Designing a minibinder against bacterial large ribosomal subunit protein bL21

Target sequence: MYAIIETGGKQYRVQEGDVLILEKLPAAENDTVVFDRVLAVKQGDDFRIGTPVVEGARVTGHVLGHGRSRKIIVFKYRPKVNYRRKRGHRQPFTRVKIDRIEA

Starting binder: EHFSKVDLLVADFDPEKRVVELLVFDESKGNEATTYTFRGKSEREMLRKAKRKGRRIVRQVGEKTPFYYKGEEGPMEREFSEDSEDQ

Modelled complex:
Amino acid sequence: MYAIIETGGKQYRVQEGDVLILEKLPAAENDTVVFDRVLAVKQGDDFRIGTPVVEGARVTGHVLGHGRSRKIIVFKYRPKVNYRRKRGHRQPFTRVKIDRIEA
Amino acid sequence: EHFSKVDLLVADFDPEKRVVELLVFDESKGNEATTYTFRGKSEREMLRKAKRKGRRIVRQVGEKTPFYYKGEEGPMEREFSEDSEDQ
């Protein structure tokens, strides 16, 4: 059994027990996170696709912690050195464990 | 883009942006879909472009992979039906 969820403008296929790396969420460690934009659910041979979401489906997880990625890359070819570009900056992220898929 | 274990493709129409998105799920790439966006005059045209891209991806990996269109009933008939083609 798995679900496809949409969060942060991206789509993820998830199963119970998966750990997702998401864009930072405004939630504390150990908080419950509910994903109510469930785009599809597969259970056995049954594949339900939402229009736009699967009614009554919900994915629940909890925050494991937050962090920052070491790199997000640069793509700027332009040699404009006057700008203090904080490019080597880390991207904030949230780790979420998927606890339950309800459909 | 290189895929190795694609096991699901889903085309999804976004009526607000008027595009079709093709979501490609590859077991070896983790949970996040690789997404391709197609524009066109109609949902049908956009879906046709998405199907063409999906077929190329599936041929690249050489496996039979289900291909679903979001918002329609059932899977697309031709997930790779080289043996029974219909228009």
């Amino acid at each position: 059994m798995y679900a496809i969820i949409e969060t942060g403008g991206k789509q993820y296929r998830v199963q119970e027990g998966d750990v997702l790396i998401l864009e930072k969420l405004p939630a504390a460690e150990n908080d419950t996170v509910v994903f109510d934009r469930v785009l599809a659910v597969k259970q056995g041979d049954d594949f339900r696709i939402g229009t736009p979401v699967v009614e009554g489906a919900r994915v629940t997880g909890h925050v494991l912690g937050h962090g920052r990625s070491r790199k997000i890359i640069v793509f700027k070819y332009r040699p404009k050195v006057n700008y203090r570009r904080k490019r080597g900056h880390r991207q904030p992220f949230t780790r979420v464990k998927i606890d339950r898929i309800e459909a | 883009e290189h895929f190795s274990k694609v096991d699901l493709l889903v085309a999804d129409f976004d009526p607000e942006k008027r595009v079709v998105e093709l979501l490609v799920f590859d077991e070896s790439k983790g949970n996040e879909a690789t997404t391709y966006t197609f524009r066109g005059k109609s949902e049908r045209e956009m879906l046709r472009k998405a199907k063409r891209k999906g077929r190329r991806i599936v041929r690249q990996v050489g496996e039979k992979t289900p291909f679903y269109y979001k918002g329609e009933e059932g899977p697309m008939e031709r997930e790779f039906s080289e043996d029974s083609e219909d228009q």

All structures and binding outcomes here were predicted by computation, and none was measured in an experiment.

Round 1. The A33Y variant showed greatly reduced predicted binding. In the parent, the best design so far, loop residue A33 lay against target Q11 and shared a backbone hydrogen bond with it. With tyrosine, the binder could not be placed reliably, suggesting little room for a ring where the two backbones met.

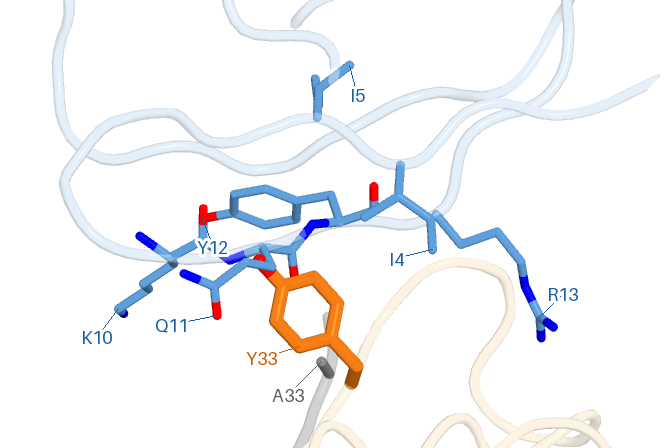
A33Y overlaid on the parent's pose near target Q11 and Y12, with the old side chain gray, the new one orange and target residues blue. Only one of the repeated predictions is pictured each time, with dashes for its possible hydrogen bonds; the description keeps to bonds found in a majority of the models.

Round 2. When D7G, E21D and F25Y were applied together, predicted binding fell sharply. Among these strand residues, D7 had formed a salt bridge with target R13, E21 had grazed target Q11, and F25 had rested on target I4, Y12 and R13. No dependable complex emerged, and no single mutation could be blamed.

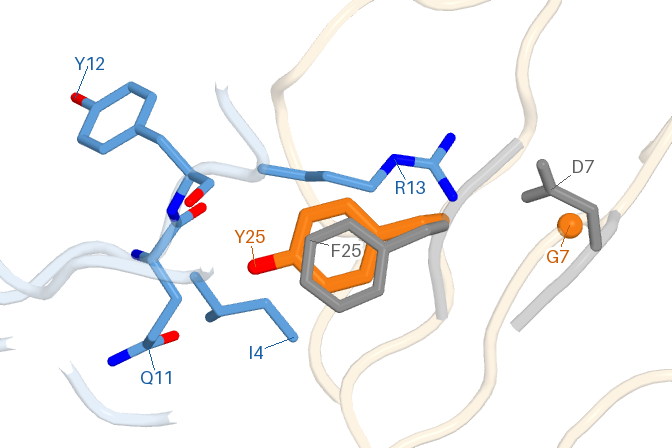
F25Y and D7G overlaid on the parent's pose beside target I4, Y12 and R13.

Round 3. Set against the parent, the E21R variant was predicted to bind much more tightly. On the binder's second strand, glutamate had only brushed target Q11, whereas arginine formed a salt bridge with target E6. A long, positive side chain apparently suited this acidic spot. E21R was carried forward.

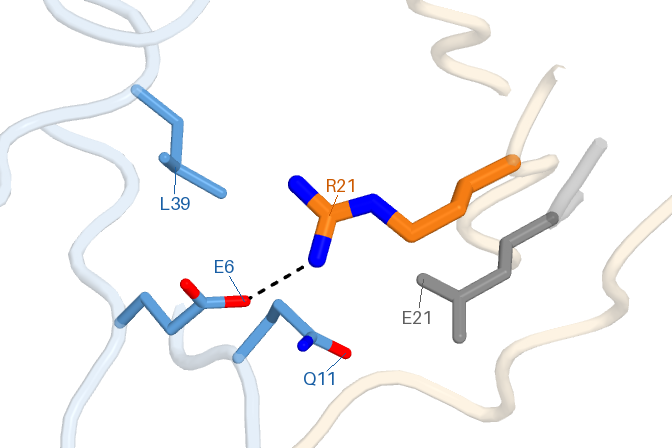
E21R with target E6, Q11 and L39.

Round 4. The combination of D7P, E32D and K70Q was classed by prediction as strongly affinity-reducing. Binder D7 and E32 had paired with target R13 and K10, respectively, and binder K70 had leaned on target I49. The variant had no trustworthy bound structure. Proline, which lacks both the charge and a backbone NH, was a plausible but unproven culprit in the first strand.

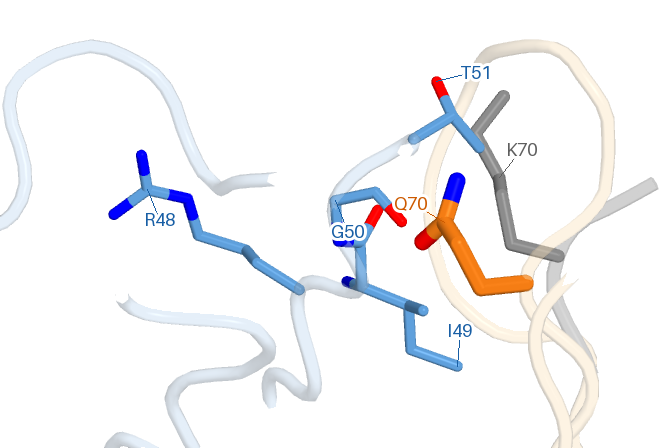
K70Q overlaid on the parent's pose near target I49, G50 and T51.

Round 5. Modelling indicated that F25L, A33K and K70D together severely weakened the interface. They removed the ring beside target I4 and R13, lengthened the side chain at target Q11, and put an acid by target I49. The binder's placement became uncertain, and the three effects could not be separated.

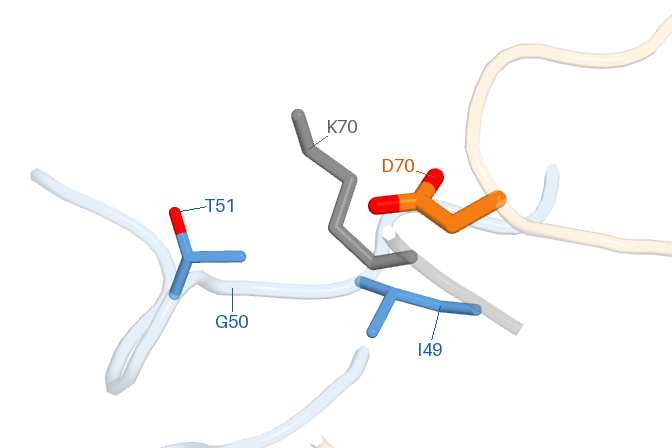
K70D overlaid on the parent's pose near target I49, G50 and T51.

Round 6. Once S4N, L9M and R21E were introduced, the binder was predicted to hold the target more loosely. Binder positions 4 and 9 had no consistent contact before or after. Position 21 traded its salt bridge for a negative charge near target E6, making repulsion the likeliest explanation.

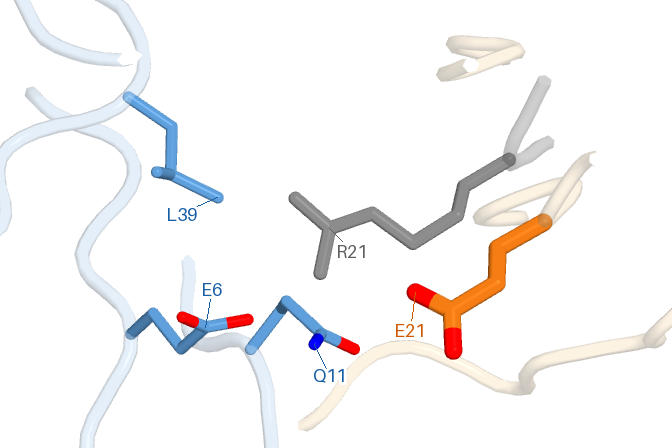
R21E with target E6, Q11 and L39.

Round 7. The A33V variant showed much poorer predicted binding. Valine kept the backbone hydrogen bond and packing with target Q11 and also reached target Y12, but binder F25 lost that tyrosine and binder L8 lost target Y2. Even a little extra bulk here seemed to disturb the fit elsewhere.

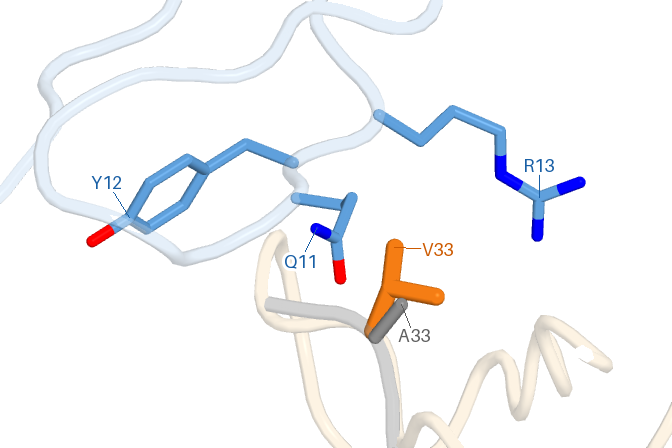
A33V with target Q11, Y12 and R13.

Round 8. With D7N, R21Q and E32G applied, expected binding dropped steeply. These mutations neutralized the binder's salt-bridge partners for target R13, E6 and K10, respectively, and no convincing bound arrangement was found. This was consistent with a role for charge pairing, though it did not show which pair mattered most.

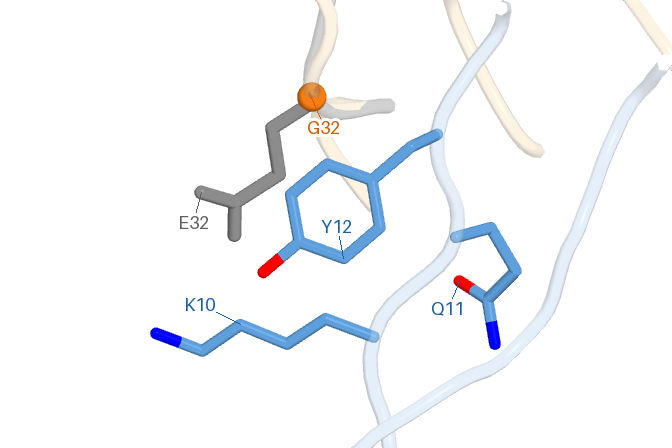
E32G with target K10, Q11 and Y12.

Round 9. Compared with the parent, the E32L variant was predicted to bind far more weakly. Binder loop residue E32 had lain along target K10 and Y12, forming a salt bridge with the lysine. With leucine, the binding mode was unresolved, suggesting that a nonpolar side chain could not stand in for the acid.

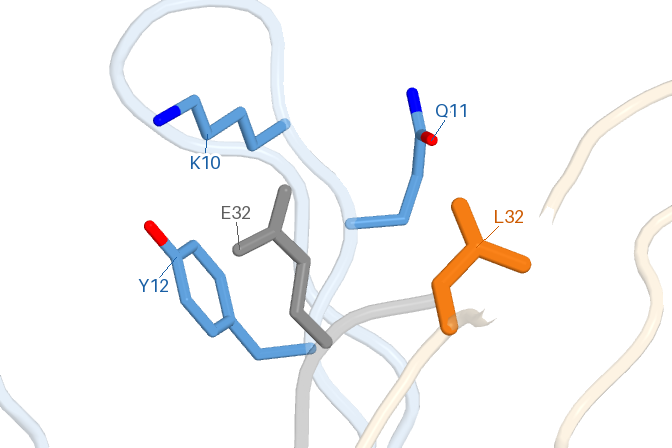
E32L with target K10, Q11 and Y12.

Round 10. For L8K, the predicted effect was a large loss of affinity. L8, on the binder's first strand, had nestled against target Y2, while the lysine variant could not be positioned with confidence. A charged group was probably a poor match for this hydrophobic contact.

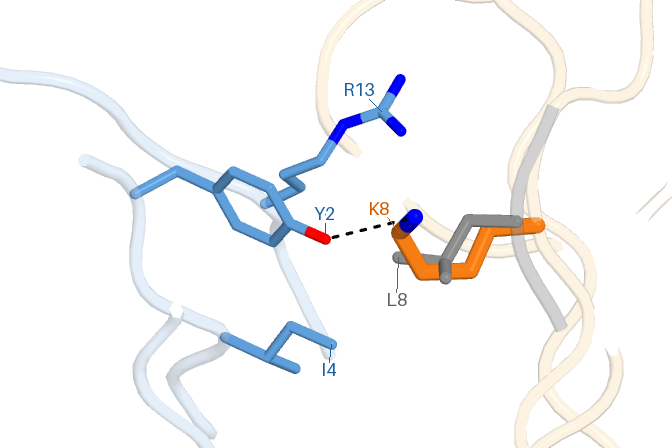
L8K with target Y2, I4 and R13.

Round 11. In the model, V10L, F25W and A33T together greatly weakened the interface. On the first strand, L10 added target I49 to valine's contact with target F47, and T33 preserved alanine's interactions with target Q11. However, W25 kept target R13 while losing I4 and Y12, and binder E32 lost its salt bridge to target K10. The losses may have outweighed the added packing.

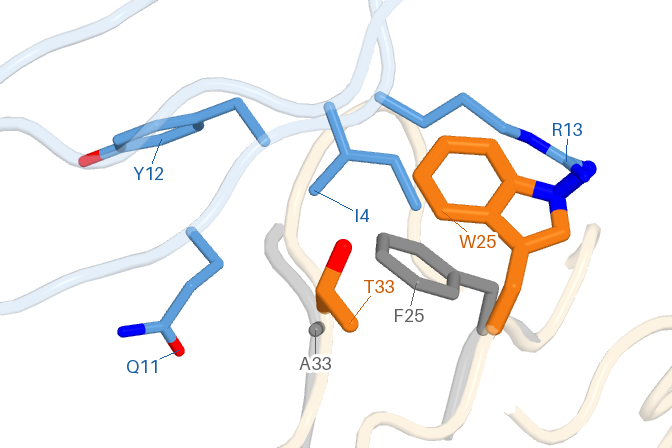
F25W and A33T with target I4, Q11, Y12 and R13.

Round 12. Once Y69V was made, the binder was predicted to grip the target more tightly. Both tyrosine and valine at this fourth-strand position only skimmed target I49, so the contacts did not explain the gain. The variant became the parent.

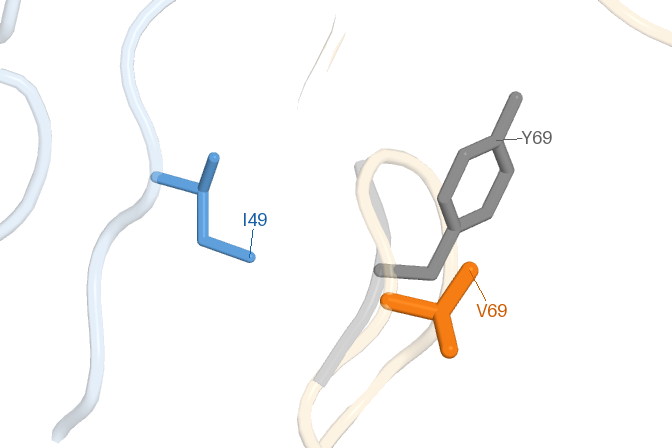
Y69V with target I49.

Round 13. The R21E variant showed reduced predicted binding. The salt bridge with target E6 again gave way to two acids close together. Made alone, the mutation supported the reading of round 6: reversing this charge was enough to cause a loss.

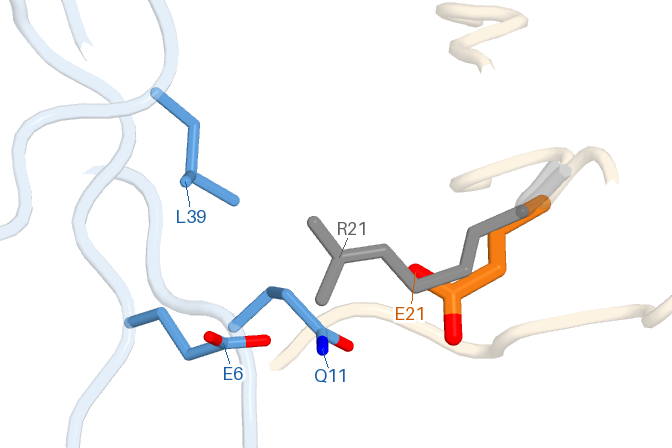
R21E with target E6, Q11 and L39.

Round 14. When Y68E was applied, computed binding went down sharply. This fourth-strand position touched target F47 both before and after. Contact alone was evidently insufficient, probably because a carboxylate complemented the phenylalanine much less well than an aromatic ring had.

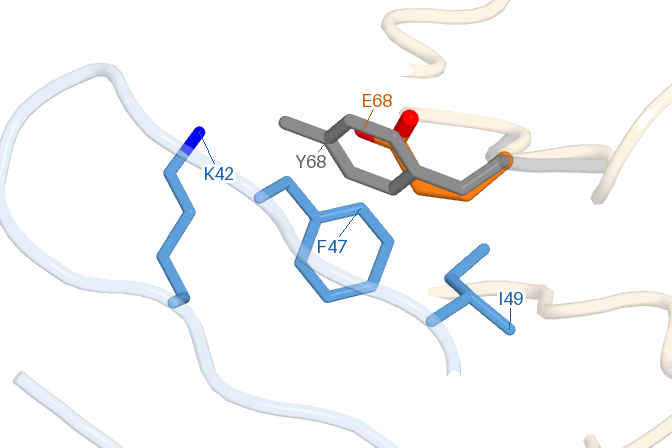
Y68E with target K42, F47 and I49.

Round 15. Relative to the parent, the variant carrying V10W, N31Q and Y68V was predicted to be a far weaker binder. W10 exchanged target I4 and F47 for L39 and A40. In the loop, Q31 kept the backbone pairing with target R13 but lost asparagine's hydrogen bonds to target D18 and the R13 backbone, bonding instead to the backbone of target V19. V68 touched target I49 as well as F47. The whole binder shifted, further obscuring each mutation's share.

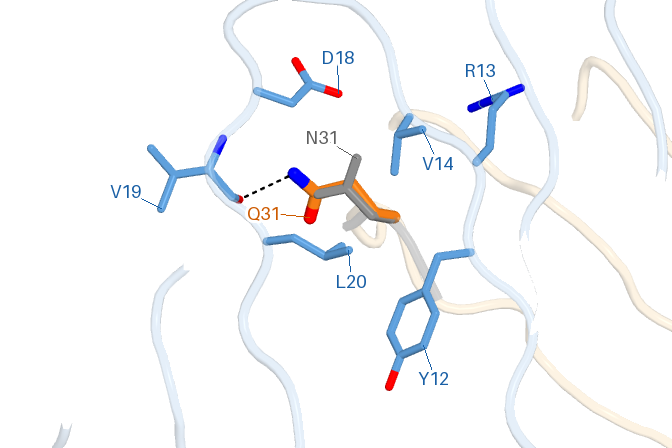
N31Q with target R13, D18, V19 and L20.

Round 16. Together, S4N, D12I and V69Y were classed by prediction as affinity-enhancing. On the first strand, D12 had scarcely reached target L39 and I49, whereas I12 settled against target L39 and P52. N4 made no lasting contact, and the restored Y69 stayed at the fringe of target I49. Replacing an acid with a hydrophobic residue beside a nonpolar patch was the likeliest cause, though it was not isolated. All three mutations were kept.

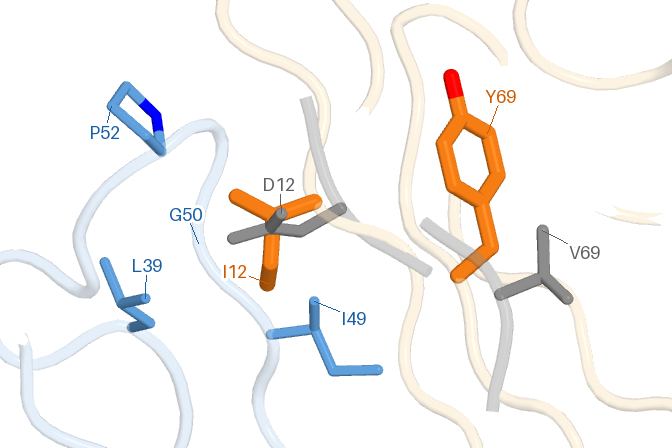
D12I and V69Y with target L39, I49 and P52.

Round 17. Modelling indicated that I12R weakened the interface. Arginine retained target L39, reached I49 and hydrogen-bonded to the target backbone at G50 and P52. Yet binder positions 12 and 14 no longer packed against P52, and binder R21 lost its salt bridge to target E6. The new hydrogen bonds apparently did not compensate.

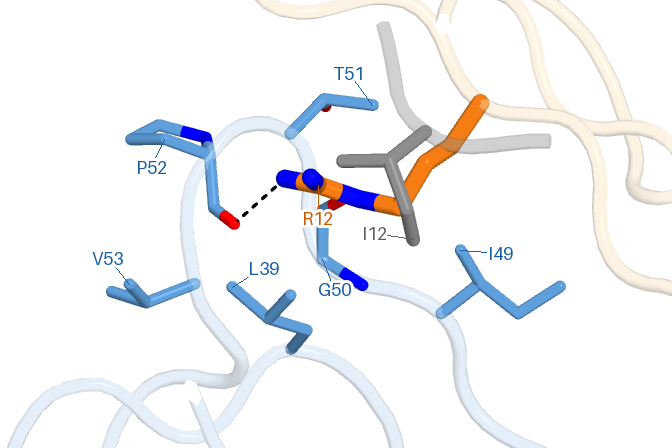
I12R with target L39, I49, G50 and P52.

Round 18. Once V10W, F25W and K70L were in place, the binder was expected to bind much more loosely. W10 gained target L39 and A40 but lost F47, W25 added target Q11 and Y12, and L70 kept lysine's contact with target I49. Meanwhile, binder I12 and D14 came away from target P52. The large rings may have prevented the binder from seating well.

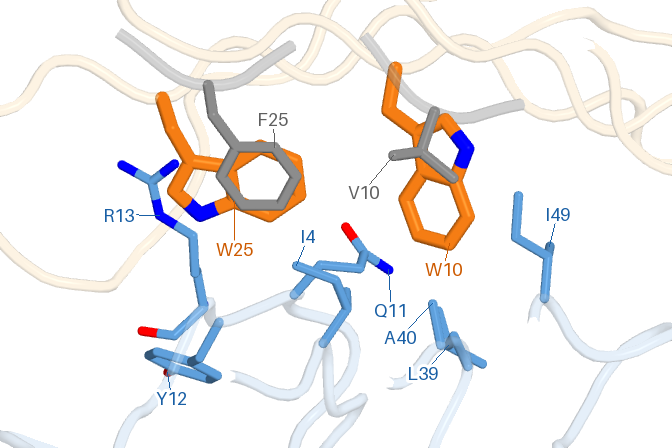
V10W and F25W with target I4, Y12, R13, L39 and I49.

Round 19. The K53M variant showed essentially unchanged predicted binding. Neither side chain at this helix position engaged the target consistently. Contacts gained elsewhere, including binder F13 and P15 against target T51, brought no clear benefit, and the parent was retained.

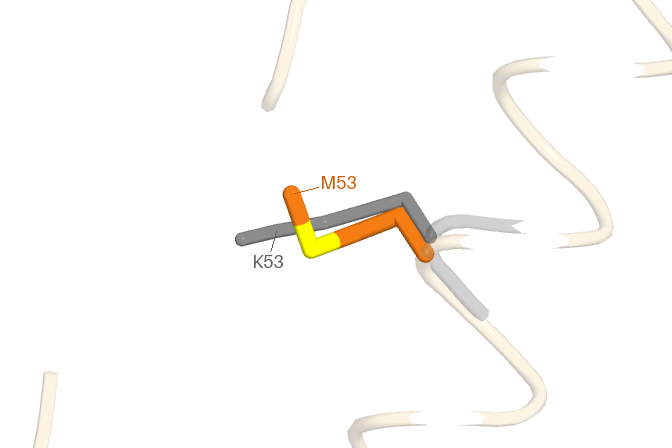
K53M, with no target residue near enough to be drawn.

The best design came from round 16. It differed from the start by S4N, D12I and E21R, had a confidently modelled interface, and was predicted to bind far better.

Final binder: EHFNKVDLLVAIFDPEKRVVRLLVFDESKGNEATTYTFRGKSEREMLRKAKRKGRRIVRQVGEKTPFYYKGEEGPMEREFSEDSEDQ

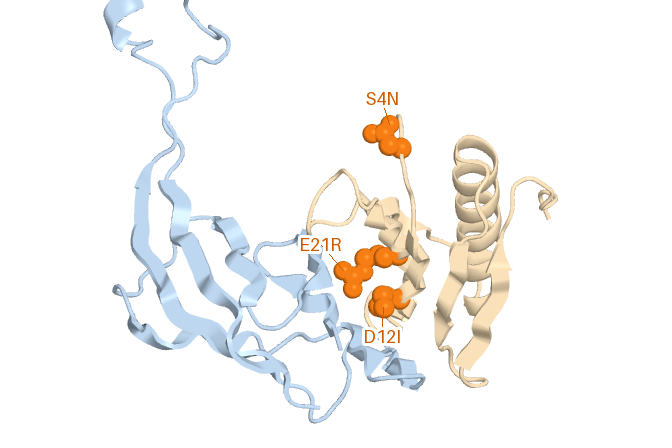
The final complex, with the target pale blue, the binder pale orange and the side chains changed from the start as orange spheres.

The predictions favored a binder that matched the charges on the target's strands and covered the hydrophobic residues nearby. The clearest preference was arginine over glutamate at binder position 21, opposite target E6. Glutamate at position 32, beside target K10 and Y12, was strongly preferred to leucine, although its salt bridge was absent from the final model. Binder D7 paired with target R13 but was never mutated alone.

For packing, the favored design placed L8 on target Y2, V10 on target I4, F47 and I49, I12 on target L39 and P52, F25 on target I4 and R13, and Y68 on target F47 and I49. In the binder's loop, N31 and a small A33 made backbone hydrogen bonds to target R13 and Q11, with the asparagine also reaching target D18.

The predictions argued against enlarging A33 and against the charged residues tried at binder positions 8, 12 and 68. Larger side chains at positions 10 and 25 also fared poorly, though only combinations were tested. Extra contacts were generally not worth disturbing the existing fit.